Designing a minibinder against a bacterial ferredoxin

Our target is a bacterial ferredoxin, from a family of iron-sulfur proteins.

Here is its sequence: MNDTLNPKDTPVDTTTLPVIAANLGIGKLVRHIFLCADATKPKCAGKEASNEVWEHLKKRLAGSGLMAGDQCTFRTKANCLRVCEHGPIAVVYPDGIWYHSVTKEVVDRIVDEHLAGGKPVAEYVFAVNPLNRNGE

We start from this 68-residue, three-helix minibinder: GSDDELDALFKATFELAKNSKDPDIQVIYELFKDALENNKDDDDDYIEAKKGFVAYYVMIEERKAKKQ

The predicted pose of the binder on its target:
């Protein structure tokens, strides 16, 4: 009864977002891999080949334990990562590490060495553009 | 249901990201903008993408808060 006279929805309060996300079962992000796979514009690799790599990535992550618990690796199928050569292309954030030639074998190395082990697969890295650094 | 709550949270955070001037948030907005619009035939992948977007947004905001 002492509510606002205009009950229009306010935007979600960003200070409560972590709690709301946790209540929905959304784990805390440690890393996020994006793969250019099932694109309406599959410029760097065939759609079928890219989908095979995407399905492999999903299977590897599901079996890895990296998607469980409160420190999670997330994965998203991207349509266009704006790099049209040496595909499939992947990027891992917040690291900002961009991979070329991401075959199923390269996915295995990314999952094991980078996502689980913390060490990028340098052989396939072509760019590094991390999110802004943590404060010190 | 929980799917409705996720969708509402995603839409709210996506709108915040769209209007943000934070370069890191601009990165996540651009990465997801086309992906979510163009790949909605597989509900499981789209549900996970919405969760991933929210988690990414939250991670960036938490890093900013710790940084001061």
């Amino acid at each position: 009864m002492n509510d606002t006279l205009n009950p229009k929805d306010t935007p979600v309060d960003t200070t409560t977002l972590p709690v709301i996300a946790a209540n929905l079962g959304i784990g805390k992000l440690v890393r996020h891999i994006f793969l250019c796979a099932d694109a309406t514009k599959p410029k760097c690799a065939g759609k079928e080949a890219s989908n095979e790599v995407w399905e492999h990535l999903k299977k590897r992550l599901a079996g890895s334990g990296l998607m469980a618990g409160d420190q999670c690796t997330f994965r998203t199928k991207a349509n266009c990562l704006r790099v049209c050569e040496h595909g499939p292309i992947a990027v891992v954030y917040p690291d900002g590490i961009w991979y070329h030639s991401v075959t199923k074998e390269v996915v295995d190395r990314i999952v094991d060495e980078h996502l689980a082990g913390g060490k990028p697969v340098a052989e396939y890295v072509f760019a590094v553009n991390p999110l802004n650094r943590n404060g010190e | 249901g929980s799917d409705d709550e996720l969708d509402a949270l995603f839409k709210a955070t996506f709108e915040l990201a769209k209007n943000s001037k934070d370069p890191d948030i601009q990165v996540i907005y651009e990465l997801f903008k086309d992906a979510l619009e163009n790949n909605k035939d597989d509900d499981d992948d789209y549900i996970e993408a919405k969760k991933g977007f929210v988690a990414y947004y939250v991670m960036i905001e938490e890093r900013k808060a710790k940084k001061q």

The target's site centers on strands carrying His32, Phe34, Phe74 through Ala78, Tyr93 and Trp98. Around them lie a helix bearing Leu17, another bearing Trp54 and Lys58, and loops that include Ile26 and Leu131. Nothing here is measured: every structure and outcome is a prediction. Substitutions always refer to the binder, and each design is compared with the baseline, the best so far.

1. With V27I + L31H + K51R + Y56V, computed binding goes up. On helix 2, His31 keeps leucine's contacts with the target's Phe34 and Tyr93, reaches Trp98 and hydrogen-bonds to Tyr93. A polar ring plausibly suits this aromatic patch. Ile27 holds the contacts valine had. On helix 3, Arg51 trades contact with the target's Ile26 for a hydrogen bond to the Gly25 backbone, while Val56 keeps only His32 of tyrosine's broad footprint. We cannot divide the credit, and all four enter the baseline.

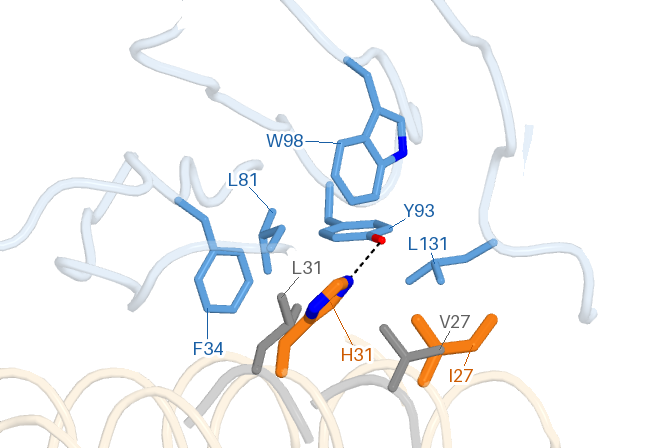
L31H and V27I near the target's Phe34, Tyr93, Trp98 and Leu131, with old side chains gray, new ones orange and target residues blue. Here and below, any dashes link polar atoms that lie close in one sampled model; the text follows the consensus of the predictions, so the two can differ.

2. A8V + M59Y scores about level with the baseline. Position 8, on helix 1, shifts from the target's Pro7 to Leu5. On helix 3, Tyr59 still meets the target's Leu29 and Pro94 but loses Val30. This looks like an even exchange of nonpolar contacts, and the baseline stands.

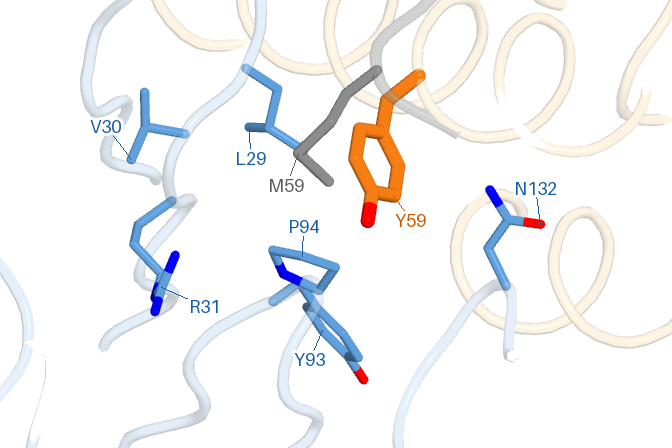
M59Y beside the target's Leu29, Val30 and Pro94.

3. E5Q + L9R + D42P + D45E is computed to be strongly unfavorable, leaving no reliable bound structure. In the baseline, Leu9 nestles among the target's Val12, Leu17, Ile20 and Leu24, an awkward home for a charge. Asp45 hydrogen-bonds to the target's Trp54 and forms salt bridges with Lys58 and Lys77, which a longer side chain might disturb. Either could matter, as could the other substitutions.

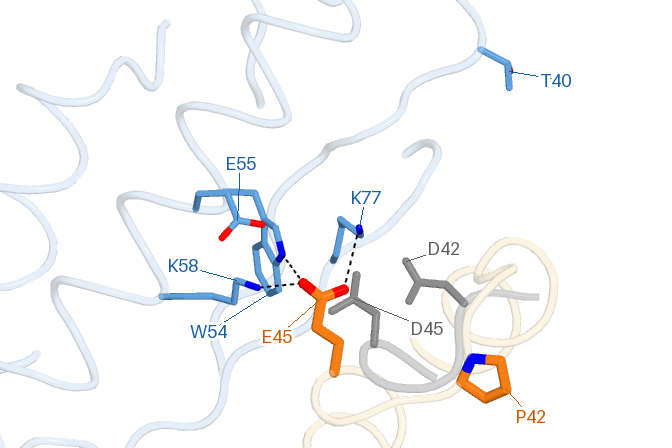
D45E and D42P with the target's Trp54, Lys58 and Lys77.

4. H31F + R51L scores far below the baseline, and the model cannot place the binder with confidence. Neither new side chain can make its predecessor's hydrogen bond, to the target's Tyr93 or Gly25. Those bonds may matter, though the starting design docks without them.

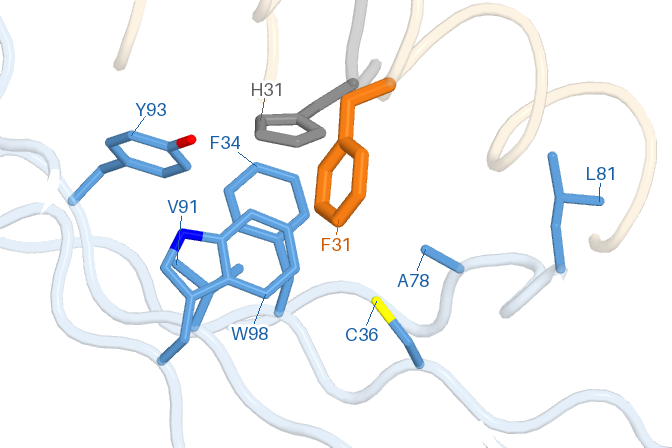
H31F among the target's Phe34, Tyr93 and Trp98.

5. For D24E alone, computed binding goes down sharply and the docking becomes uncertain. Asp24, on helix 2, rests against the target's Leu131 and hydrogen-bonds to the Asn132 backbone. Glutamate keeps the charge but adds a carbon, so precise reach seems to matter here.

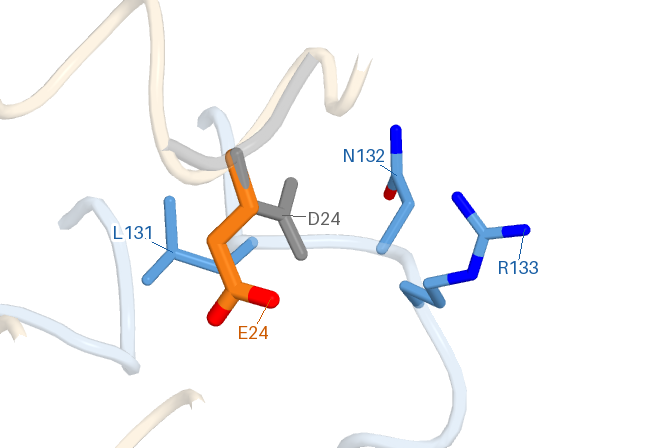
D24E, overlaid on the earlier design's pose, near the target's Leu131 and Asn132.

6. E5D + L16F + D24T + A49E is computed to be very unfavorable. Asp5 gains a salt bridge to the target's Lys8, Phe16 reaches Leu17, and Glu49 hydrogen-bonds to Thr76. But Thr24 lacks the bond to the target's Asn132, and the binder's Asp45 loses its bond to Trp54. Those losses may outweigh the gains.

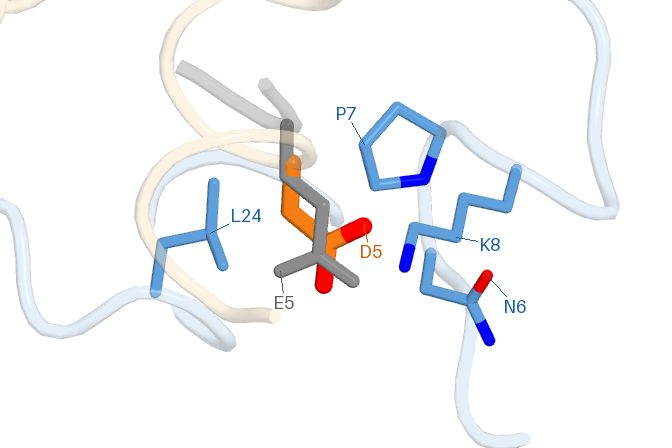
E5D near the target's Pro7, Lys8 and Leu24.

7. E5L + E48M + V54P + R63V lands far below the baseline, with no dependable placement. Met48 cannot form glutamate's salt bridge to the target's Arg75, and Val63 has less reach than the arginine that met Pro94. Proline at 54 probably also distorts helix 3, though no substitution is isolated.

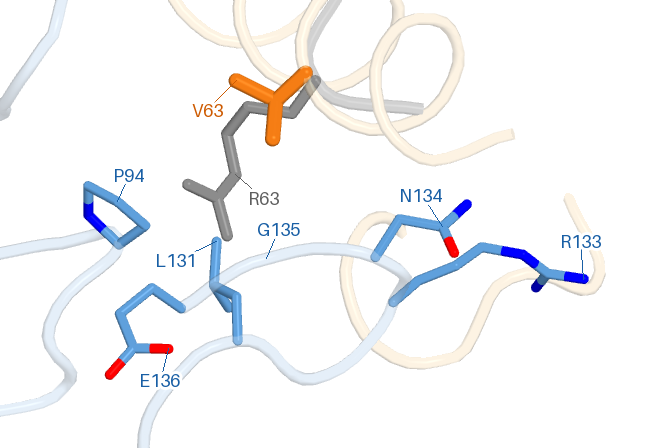
R63V, overlaid on the earlier design's pose, near the target's Pro94 and Leu131.

8. Computed binding goes down steeply for R51L + Y57D + E61M + K67I, and the binding mode is unresolved. Leucine again removes the side chain that bonds to the target's Gly25. Asp57 replaces a tyrosine lying against the target's Leu17, probably a poor neighbor for a charge.

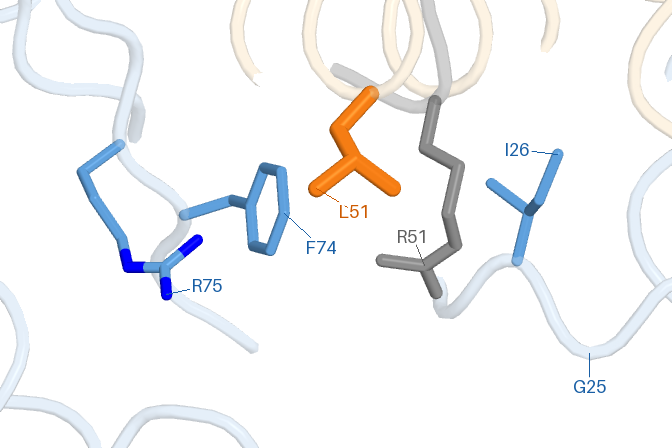
R51L, overlaid on the earlier design's pose, near the target's Gly25, Ile26 and Phe74.

9. A12K scores below the baseline. Lysine touches the target's Val12 as alanine did, but the binder's Glu5, Ala8 and Leu9 all lose the target's Pro7. Perhaps the long, charged side chain nudges helix 1 out of place.

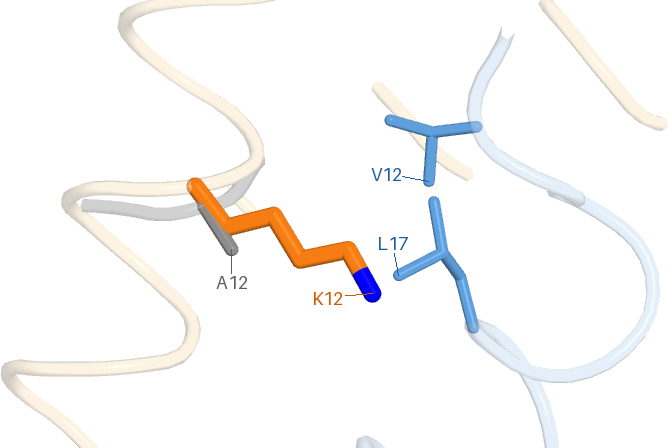
A12K beside the target's Val12 and Leu17.

10. V54R is computed to be highly unfavorable, and no trustworthy complex emerges. The binder's Val54 leans on the target's Ile26, near Leu17 and Leu24. A bulky cation likely fits badly in this greasy corner.

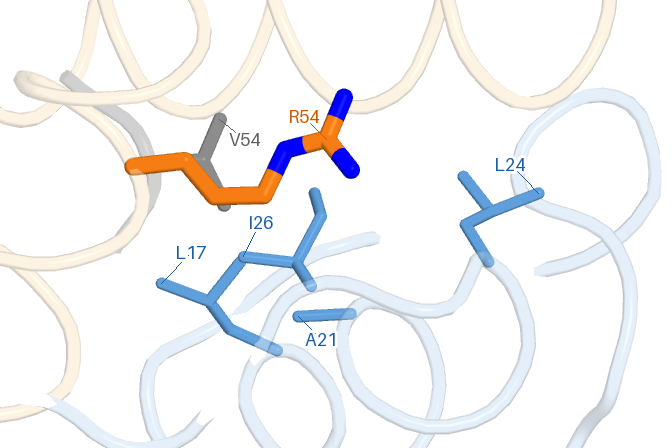
V54R, overlaid on the earlier design's pose, near the target's Leu17, Leu24 and Ile26.

11. A17G scores above the baseline and is carried forward. Neither alanine nor glycine at this helix 1 position touches the target consistently, so the contacts offer no explanation.

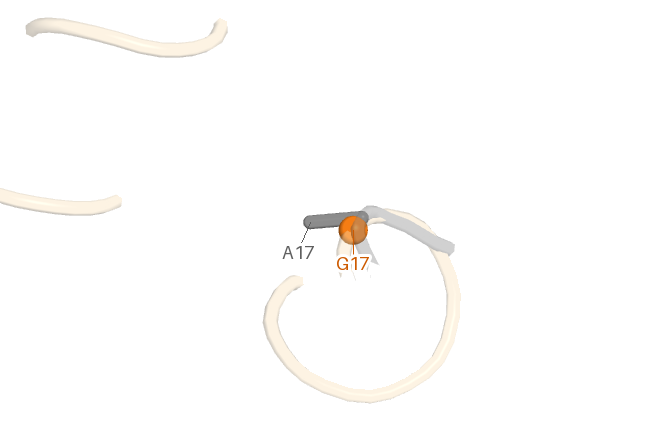
A17G, with no target residue close enough to draw.

12. With D34Y + V54M + V56I + M59G, computed binding goes down a long way. Gly59 gives up methionine's contacts with the target's Leu29, Val30 and Pro94, and Met54 only grazes Ile26. Ile56 keeps the target's His32, while position 34 stays marginal. Lost hydrophobic packing along helix 3 is a reasonable suspect.

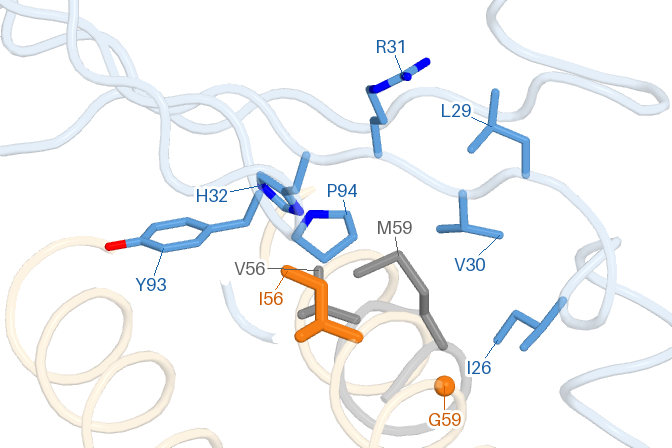
M59G and V56I near the target's Leu29, Val30, His32 and Pro94.

13. L9V + A35M scores far below the baseline, with the binder's position in doubt. Valine may be too short for the target's hydrophobic patch around Leu17 and Ile20. Methionine may crowd the target's Thr76 through Asn79, which Ala35 just brushes.

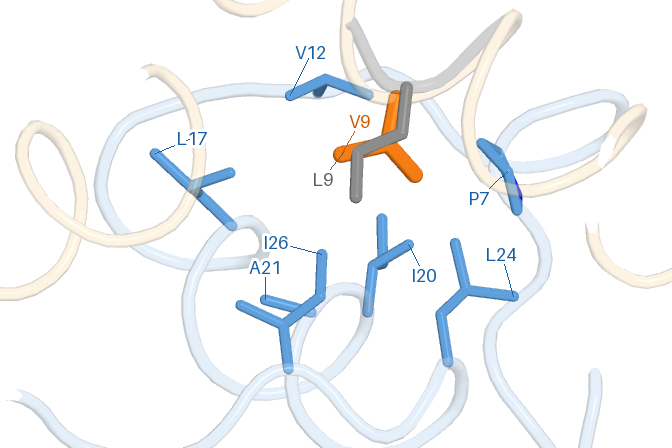
L9V, overlaid on the earlier design's pose, near the target's Val12, Leu17, Ile20 and Leu24.

14. D34N + A49Q + Y57F + I60A is computed to be markedly unfavorable. Asn34 and Gln49 remain peripheral, and Phe57 still meets the target's Leu17. However, Ala60 scarcely reaches the target's Leu131, and the binder's Ile27 loses it too. Uncovering that leucine could explain the drop.

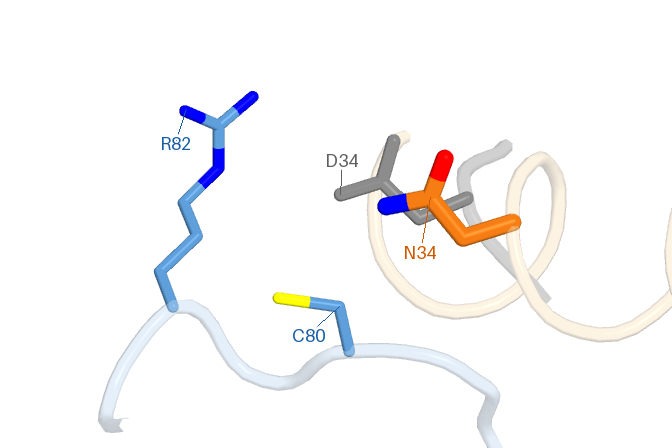
D34N near the target's Cys80 and Arg82.

15. For E5D + D24G + A35R + R51H, computed binding goes down heavily, and the model settles on no convincing arrangement. Gly24 has no side chain to offer the target's Asn132, His51 may fall short of Gly25, and Arg35 brings bulk and positive charge near Lys77. Any of these could contribute.

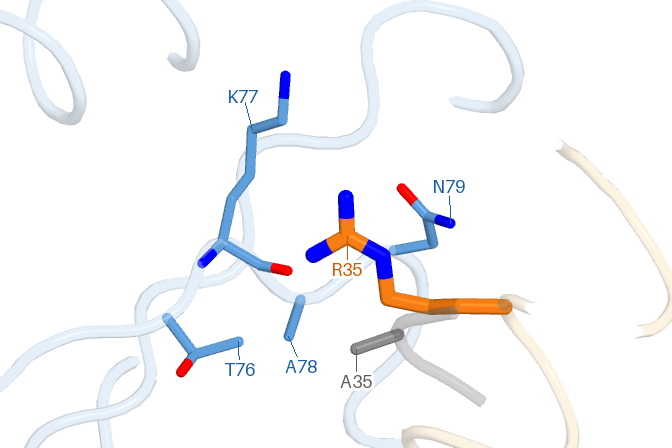
A35R, overlaid on the earlier design's pose, beside the target's Thr76 through Asn79.

16. G52N + E62K is computed to be favorable. Where glycine hardly met the target, Asn52 lies against Phe74 and hydrogen-bonds to Thr76 and the Arg75 backbone, as suits an amide beside a strand. Lys62 swaps contact with the target's Lys28 for a hydrogen bond to the Gly27 backbone. Helix 1 loses the target's Leu24, yet the new bonds apparently compensate. Both substitutions are kept, with the credit undivided.

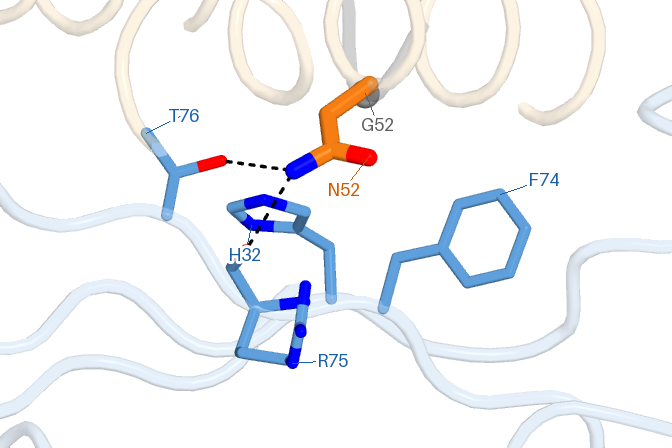
G52N with the target's Phe74, Arg75 and Thr76.

Our best design therefore carries A17G + V27I + L31H + K51R + G52N + Y56V + E62K. It scores far above the start, with a confidently predicted interface.

Its sequence is: GSDDELDALFKATFELGKNSKDPDIQIIYEHFKDALENNKDDDDDYIEAKRNFVAVYVMIEKRKAKKQ

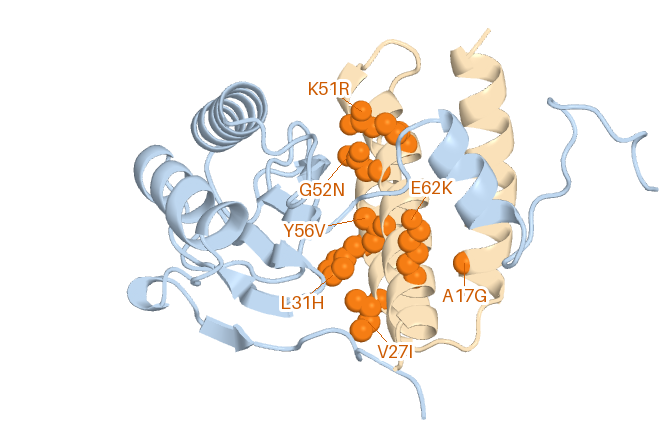
The final complex, with the target pale blue, the binder pale orange and side chains that differ from the start as orange spheres.

So what does this target want? The predictions favor nonpolar side chains over its hydrophobic patches: the binder's Leu9 against Leu17 and Ile20, Val54 against Ile26, Met59 against Leu29 and Pro94, and Ile27 and Ile60 against Leu131. The binder's Phe32 covers the target's His32 and Phe34 and is never varied.

They also favor well-placed polar groups: the binder's Asp24 for the Asn132 backbone, His31 for Tyr93, Asn52 for Arg75 and Thr76, Lys62 for the Gly27 backbone, and Asp45 for Trp54, Lys58 and Lys77. Arginine at 51 is worth keeping, although its partners shift.

The clearest things to avoid, from single substitutions, are lengthening the binder's Asp24 and putting long cations at 12 or 54. Combined substitutions suggest, less firmly, avoiding smaller residues at 9, 59 and 60, and bulk at 35.